# Side-chain edits to a helical minibinder against an Imperialibacter PIN domain protein

The surface covered by the binder on the target, a PIN domain-containing protein from Imperialibacter, consisted mainly of helices and short loops, with aromatic and aliphatic side chains lying among charged ones. The binder was a 70-residue miniprotein with two helices. All structures and binding outcomes described here were computed, and none was measured.

Target sequence: MKIIVDTNIVFIGILNSSGNIGRLLIHSKAILEFYSSEYLFVEIESHFPKLLTLTNLGSDELSELIATVTSDITFLSDSFLSNSSLKSAYDIVKDIDADDLLFVAMASNVPDAKLWTGDKKLYGGLLKKGVSNVITTADLLTYLNKRSAE

Starting binder sequence: SESEFEELLELIEELVEDLEEFAKDFESDEEEDEGNPEAMREDEKAFFKVLSFLLYRLGNLFKEIERILQ

This is the structural model for those sequences.
């Protein structure tokens, strides 16, 4: 299953790497294919001082944690996103929640991919607009439990 | 190579045109709003997200030009 990972999912994985999201990112590579944008690292770097404070880690330790959390993610170049996908995503999310605009666009460009989100406002707003390629942490855990019961 | 350089210039020109078109669409979509003047509207946040990404893409094109010119 192809999964688009946004910035918030990565931040939660960094802040709580032993939680469900962290374990999914680090330990699910046999079943889940994680994709994200190279632009995600721009956002991580812009929040690096805040992450240092919240994790109470040294700079080298935080860099290692980020590498661990993101090690199984395939990062696609900025040229992967078409301008029409960006415009479509803008029109969809501008009255819902703009934070994930780029990852909404990315989910429309990666065939059979689902945007992984924990944002209830975004999830509900996308479903109301008929955008169904979204998935929650609970659904991912249910999918993995079903696969291990087989 | 010179053909690689010309392709990058074409991509930059296309990106500039896309930025202009996006800015026009944002201006035409704007309506009067009684919103909180201290809070950024969600459509303004969306606009700056797209703008930030397009500027990031432009920067990558300039880095590629610098690589070719070395």
């Amino acid at each position: 299953m192809k999964i688009i990972v946004d910035t918030n999912i990565v931040f939660i994985g960094i802040l709580n790497s032993s939680g469900n999201i962290g374990r999914l990112l680090i330990h699910s590579k046999a079943i889940l294919e994680f994709y994200s944008s190279e632009y995600l690292f721009v956002e991580i770097e812009s929040h690096f001082p805040k992450l240092l404070t919240l994790t109470n880690l040294g700079s080298d330790e935080l860099s290692e944690l980020i590498a661990t959390v993101t090690s199984d993610i395939t990062f696609l170049s900025d040229s992967f996103l078409s301008n029409s996908s960006l415009k479509s995503a803008y029109d969809i999310v501008k009255d819902i929640d703009a934070d994930d605009l780029l990852f909404v666009a990315m989910a429309s460009n990666v065939p059979d991919a689902k945007l992984w989100t924990g944002d209830k406002k975004l999830y509900g707003g996308l479903l109301k607009k008929g955008v169904s390629n979204v998935i929650t942490t609970a659904d991912l855990l249910t999918y993995l439990n079903k696969r291990s019961a087989e | 190579s010179e053909s690689e350089f010309e392709e990058l210039l074409e991509l930059i020109e296309e990106l500039v045109e896309d930025l202009e078109e996006f800015a026009k669409d944002f201006e035409s979509d704007e309506e009067e709003d009684e919103g909180n003047p201290e809070a950024m509207r969600e459509d303004e946040k969306a606009f700056f997200k797209v703008l930030s990404f397009l500027l990031y893409r432009l920067g990558n094109l300039f880095k590629e030009i610098e690589r070719i010119l070395q």

In the starting model, helix 1 of the binder met target N83, K87, Y90 and K94. Helix 2 ran from the target's D97–D99 loop, past Y90, to Y39 and D78. Edits always refer to binder positions, and each variant was compared with the parent sequence, the best design up to that point.

## 1. V50L and N60K

The V50L/N60K variant was predicted to bind on par with the parent sequence and was not retained. In helix 2, V50 had rested against target Y90 and L101, while N60 had hydrogen-bonded to target D78. Leucine adds bulk and lysine could in principle pair with the aspartate, but the variant could not be placed reliably on the target, so neither possibility could be assessed.

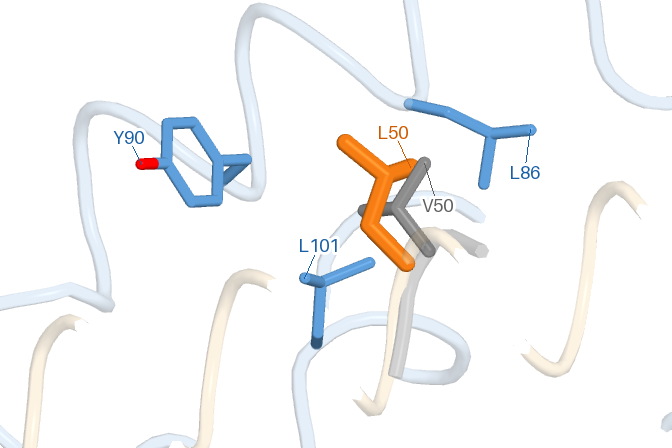
V50L is shown near target L86, Y90 and L101, with the old side chain in gray, the new one in orange and target residues in blue. Throughout, dashed lines are the polar contacts of just the one model drawn; the description keeps to bonds found in a majority of the models.

## 2. F26W and V50I

F26W with V50I likely disfavored complex formation, according to the prediction. F26, in helix 1, had only grazed target Y90, which V50 also contacted. Enlarging both side chains may have crowded that tyrosine, but the binding geometry was too uncertain to tell.

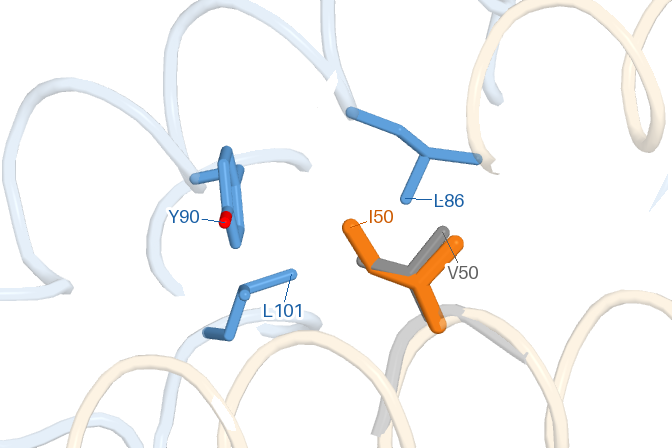
V50I is shown with target L86, Y90 and L101.

## 3. D25Q and K45E

Together, D25Q and K45E seemed to hurt predicted binding. D25, in helix 1, had formed a salt bridge with target K87, which neutral glutamine cannot make. K45, in helix 2, had lightly touched target A98, so its replacement put a negative charge near target D97 and D99. Either change could have been costly, and no dependable model of the complex was obtained.

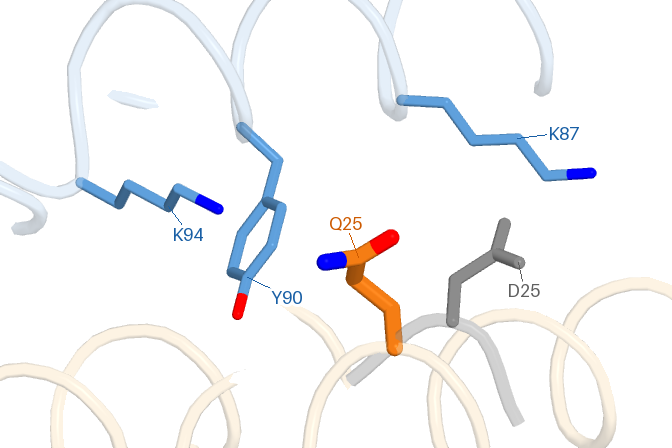
D25Q is shown with target K87, Y90 and K94.

## 4. F26Y and Y56H

The computed effect of F26Y with Y56H was to reduce binding. F26 had been marginal to the interface, whereas Y56, in helix 2, had lain against target Y39, V42 and D78. A smaller, more polar histidine might cover that patch less well, although the variant's placement was uncertain and the edits were not separated.

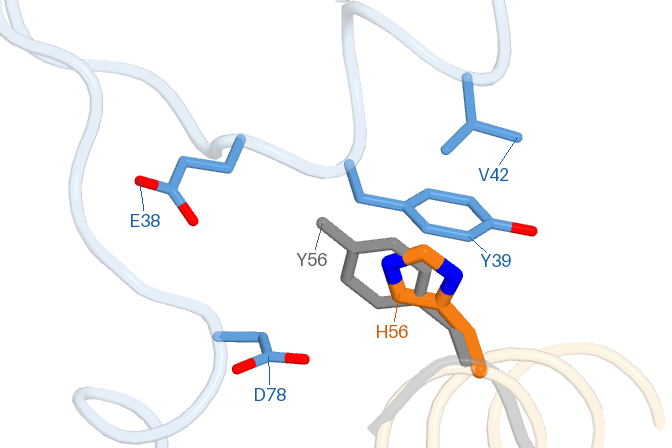
Y56H is shown with target E38, Y39, V42 and D78.

## 5. D43H and F47L

The D43H/F47L variant was expected to bind more strongly and became the parent sequence. Both positions lay in helix 2. Binder H43 kept the aspartate's contact with target K94 but lost its backbone hydrogen bond, and L47, like F47, only brushed target Y90. Elsewhere, binder F22 gained contact with target L86 and binder D29 settled against target K94, while binder E42 drew away from target K94 and A98.

Removing a negative charge near the target's acidic D95–D99 stretch may have helped, even though binder D25 now approached the like-charged target D91. Neither edit could be credited alone.

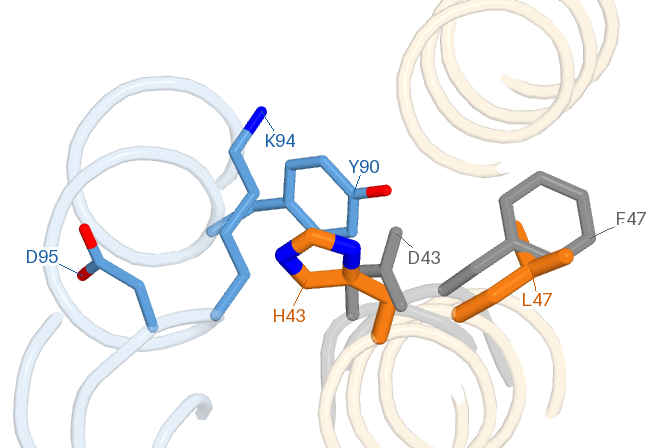
D43H and F47L are shown with target Y90, K94 and D95.

## 6. E42K and S52A

In the prediction, E42K with S52A favored complex formation, and both helix 2 edits were carried forward. Binder E42 had hydrogen-bonded to the backbone of target A98 but sat close to the like-charged target D97. K42 only skimmed target K94, D95 and I96. Position 52 remained at the fringe of target Y39.

Binder H43 gained a hydrogen bond to target D95, and binder K45 formed a salt bridge with target D97 and contacted D99. Some contacts of binder F22, D29 and V50 lapsed. Relief of charge repulsion was a plausible explanation for the gain, though alanine's preference for helices could also have contributed.

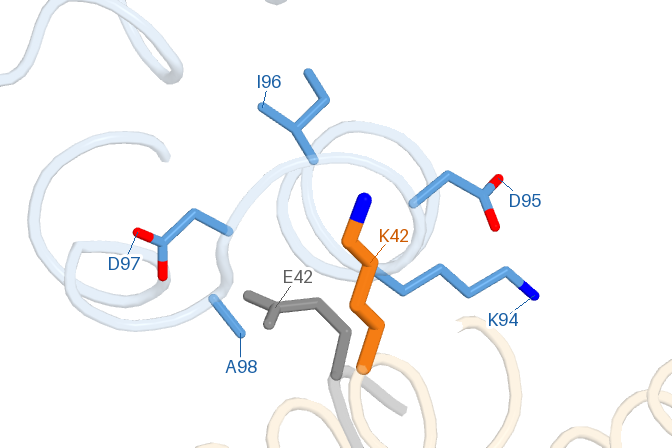
E42K is shown with target K94, D95, I96, D97 and A98.

## 7. Y56M

Y56M seemed to hurt modelled binding severely. Tyrosine had spanned target Y39, V42 and D78, whereas methionine reached only Y39. New contacts of binder F22 with target L86 and binder V50 with target L101 did not compensate. This single edit suggested that the patch needed a broad aromatic ring, and that a flexible hydrophobic chain was insufficient.

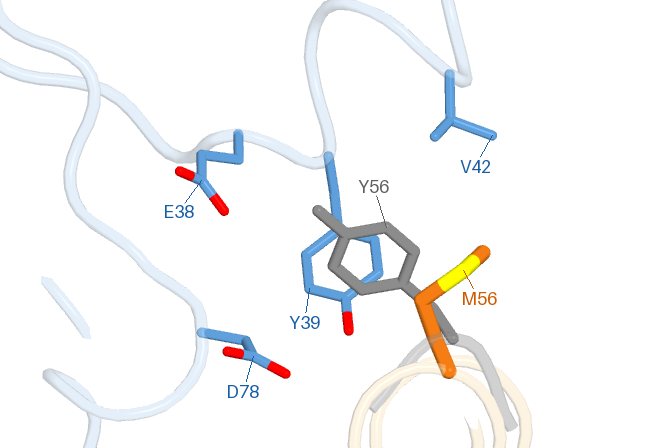
Y56M is shown with target E38, Y39, V42 and D78.

## 8. L47F and K49R

L47F with K49R did essentially nothing to predicted binding, and the parent sequence was kept. The restored F47 again had little contact with target Y90. In helix 2, K49 had lain against target A98 and D99, forming a salt bridge with the latter. R49 stayed against both, hydrogen-bonded to their backbone and paired with target E43 instead. Either basic residue appeared to suit this acidic site, unless the two edits had offsetting effects.

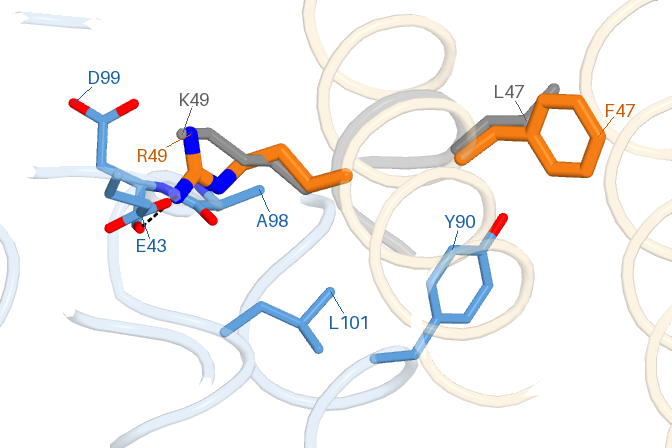
K49R and L47F are shown with target E43, Y90, A98, D99 and L101.

## 9. L9E and V50I

The L9E/V50I variant was predicted to bind more weakly than the parent sequence. Position 9, in helix 1, had no persistent target contact in either form. I50 kept the valine's contacts with target L86 and Y90 and added L101, so the contacts did not explain the decline. Replacing a leucine with a charged residue may have disturbed the binder's own packing, or isoleucine may have fitted less well.

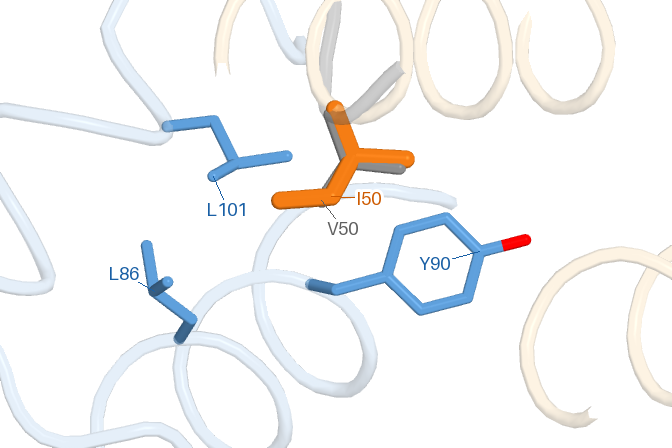
V50I is shown with target L86, Y90 and L101.

## 10. K45R

K45R likely disfavored the modelled complex. K45 had formed salt bridges with target D97 and D99, whereas R45 made only a glancing contact with target A98. The hydrogen bond from binder H43 to target D95 also disappeared. Because the charge was unchanged, the result suggested that lysine's slimmer end group fitted these aspartates better than arginine's broad guanidinium group.

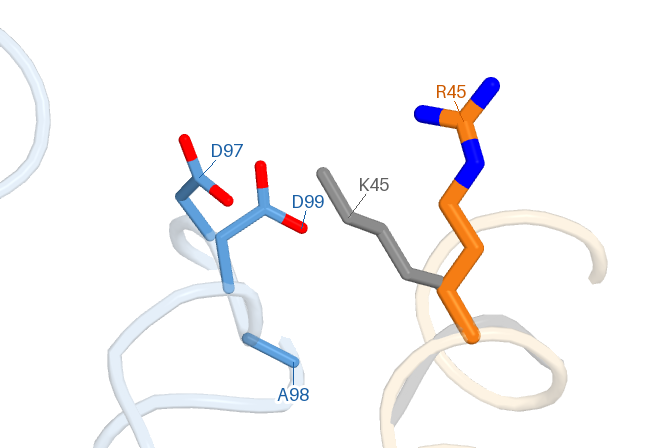
K45R is shown with target D97, A98 and D99.

## 11. F22H and V50I

F22H with V50I seemed to hurt predicted binding greatly. F22, in helix 1, had rested on target K87 and Y90, but H22 held no lasting contact. I50 touched target Y90 and L101 in place of L86 and Y90. Helix 1 appeared to shift: binder L11 and L15 met target K87 and Y90, respectively, while the bonds from binder D18 to target N83 and binder D29 to target K94 were lost.

Loss of the larger, more hydrophobic ring was a plausible cause. However, V50I had now appeared in three poorer variants, never alone, and may have shared responsibility.

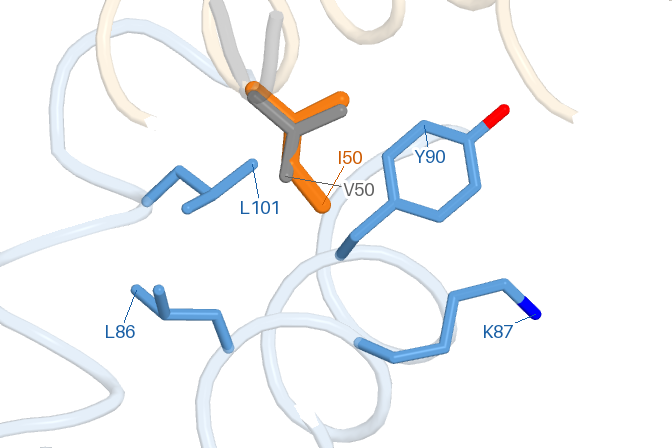
V50I is shown with target L86, K87, Y90 and L101.

## 12. Y56V

The computed effect of Y56V was a large reduction in binding, and the variant had no well-defined position on the target. Valine was presumably too short to reproduce the tyrosine's contacts with target Y39, V42 and D78. Together with the histidine and methionine variants, this pointed to a need for a large aromatic side chain.

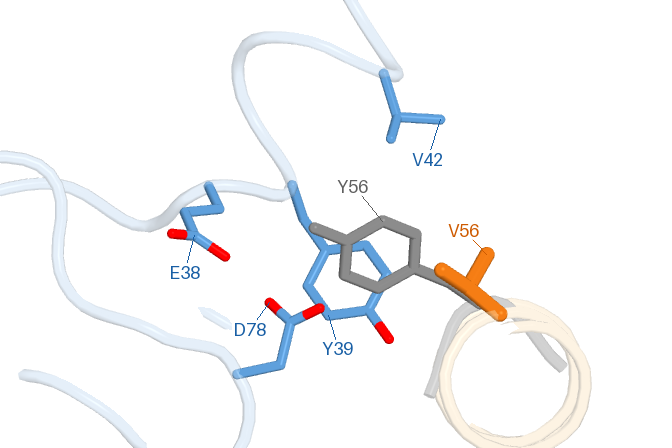
Y56V is shown with target E38, Y39, V42 and D78.

## 13. L15D and F22Y

The L15D/F22Y variant was expected to show stronger binding and became the parent sequence. In helix 1, L15 had made no regular target contact, whereas D15 hydrogen-bonded to target N83. Y22 preserved the phenylalanine's contacts with target K87 and Y90 and added a hydrogen bond to the K87 backbone.

Binder D25 also gained a hydrogen bond to target Y90, while binder R57 lost its salt bridge with target D78 and its hydrogen bond to N83. Both edits supplied polar partners without sacrificing the ring, so either or both may have produced the gain.

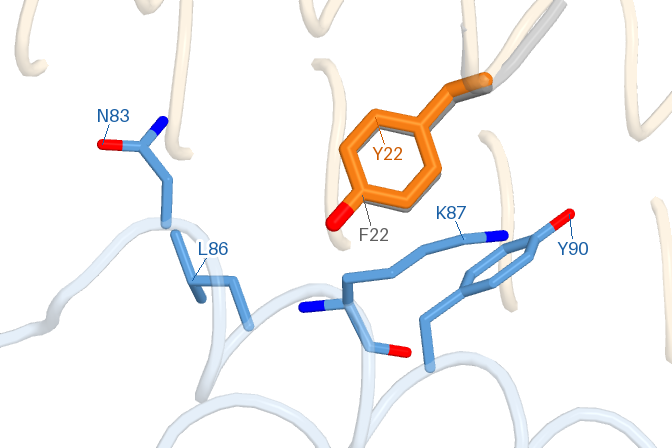
F22Y is shown with target N83, L86, K87 and Y90.

## 14. E14D

E14D likely left complex formation unaffected in the prediction and was not retained. Both acidic residues made only slight contact with target N83, so shortening this peripheral helix 1 side chain apparently cost nothing and offered nothing.

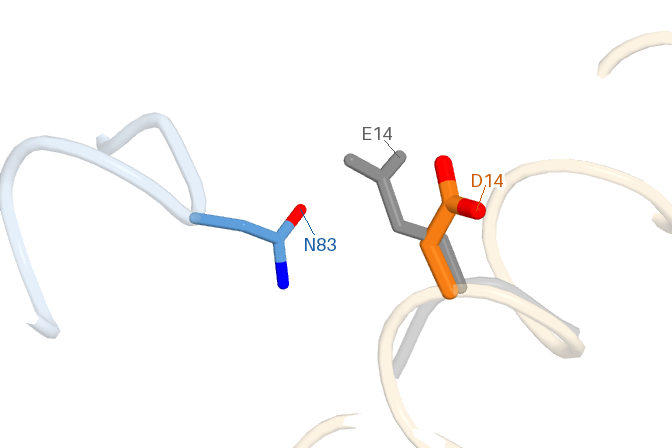
E14D is shown with target N83.

## 15. D18A

D18A seemed to help predicted binding and was carried forward. D18, in helix 1, had lain against target N83 and hydrogen-bonded to it, whereas A18 hardly reached it. Binder R57 regained its hydrogen bond to N83, and binder D25 lost its bond to target Y90.

With binder D15 already engaging N83, a second aspartate may have been redundant and competed with R57. Alanine would also be expected to stabilize the helix and remove repulsion between neighboring acids.

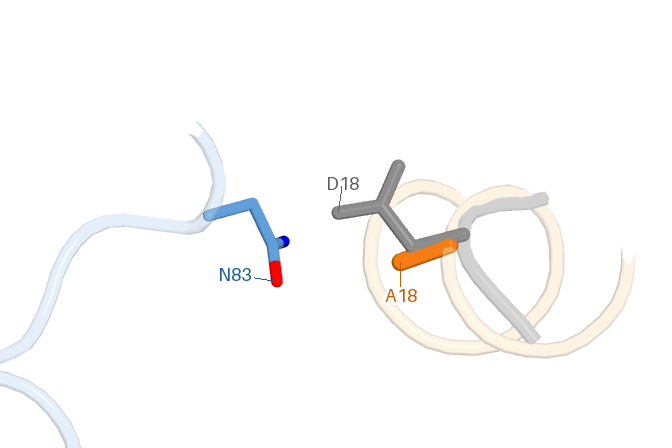
D18A is shown with target N83.

## 16. E17Q and E21D

E17Q with E21D did essentially nothing to computed binding, and the parent sequence stood. Position 17 remained clear of the target, and shortening E21 removed only a faint contact with target K87. Both helix 1 positions appeared to lie outside the main interface.

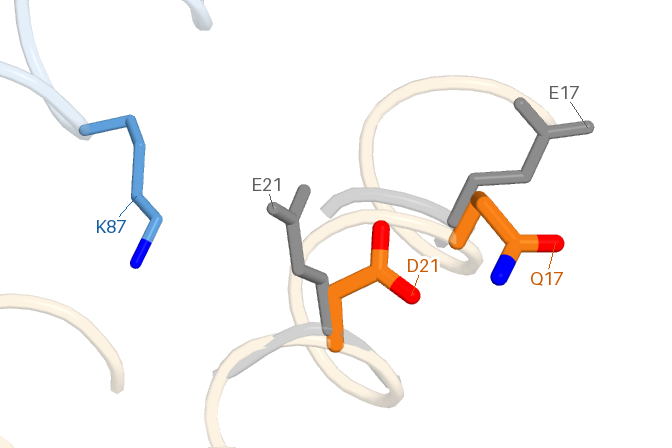
E21D and E17Q are shown with target K87.

## 17. K42Q and L54F

The K42Q/L54F variant was predicted to bind more weakly and was discarded. Binder Q42, like K42, made only light contacts around target K94–I96, now extending to D97, A98 and K121. In helix 2, F54 pressed against target N83 and L86, which L54 had merely brushed. Binder Y22 gained a hydrogen bond to the target L86 backbone, while binder K49 lost contact with target A98. Losing positive charge near the acidic loop or adding bulk beside N83 could each have outweighed the new contacts.

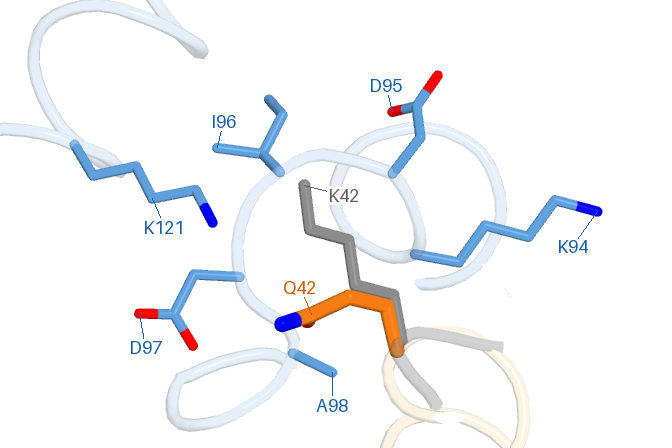
K42Q is shown with target K94, D95, I96, D97, A98 and K121.

## Final design and target preferences

The best design overall was variant 15, which carried L15D, D18A, F22Y, E42K, D43H, F47L and S52A. Its predicted binding was far better than that of the starting design, and its interface was modelled with confidence.

Final binder sequence: SESEFEELLELIEEDVEALEEYAKDFESDEEEDEGNPEAMRKHEKALFKVLAFLLYRLGNLFKEIERILQ

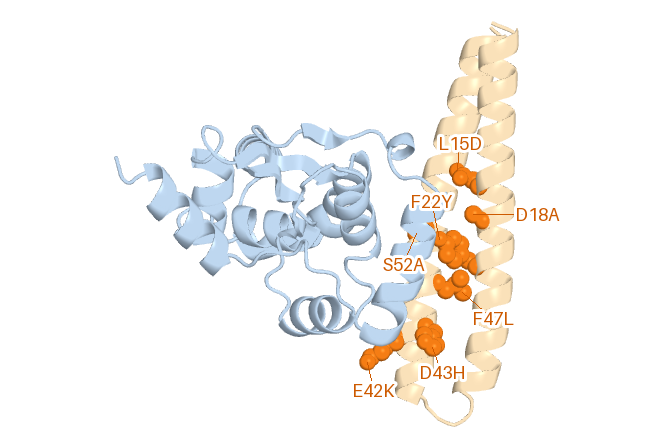
The final complex is shown with the target in pale blue, the binder in pale orange and side chains that differ from the start as orange spheres.

The predictions favored large aromatic side chains at the main packing sites: binder Y56 against target Y39, V42 and D78, and binder Y22 against target K87 and Y90. Binder F53, which was never edited, contacted target Y39, D78, L81, L86 and L102. Small residues at binder positions 46 and 50 lay against target Y90, and no variant enlarging V50 was an improvement.

Around these sites, the favored designs complemented the target's charges. Binder K45 and K49 faced target D97, D99 and E43, with K42 nearby and H43 bonded to target D95. Binder D25 and D29 paired with target K87 and K94. Target N83 was engaged by binder D15 and R57, with alanine preferred to aspartate at position 18, while binder R57 and N60 both bonded to target D78.

The predictions argued most clearly against smaller or nonaromatic replacements for Y56 and against arginine at position 45. Less directly, since the evidence came from paired edits, they discouraged histidine at position 22, isoleucine at position 50 and acidic residues facing the target's D95–D99 stretch.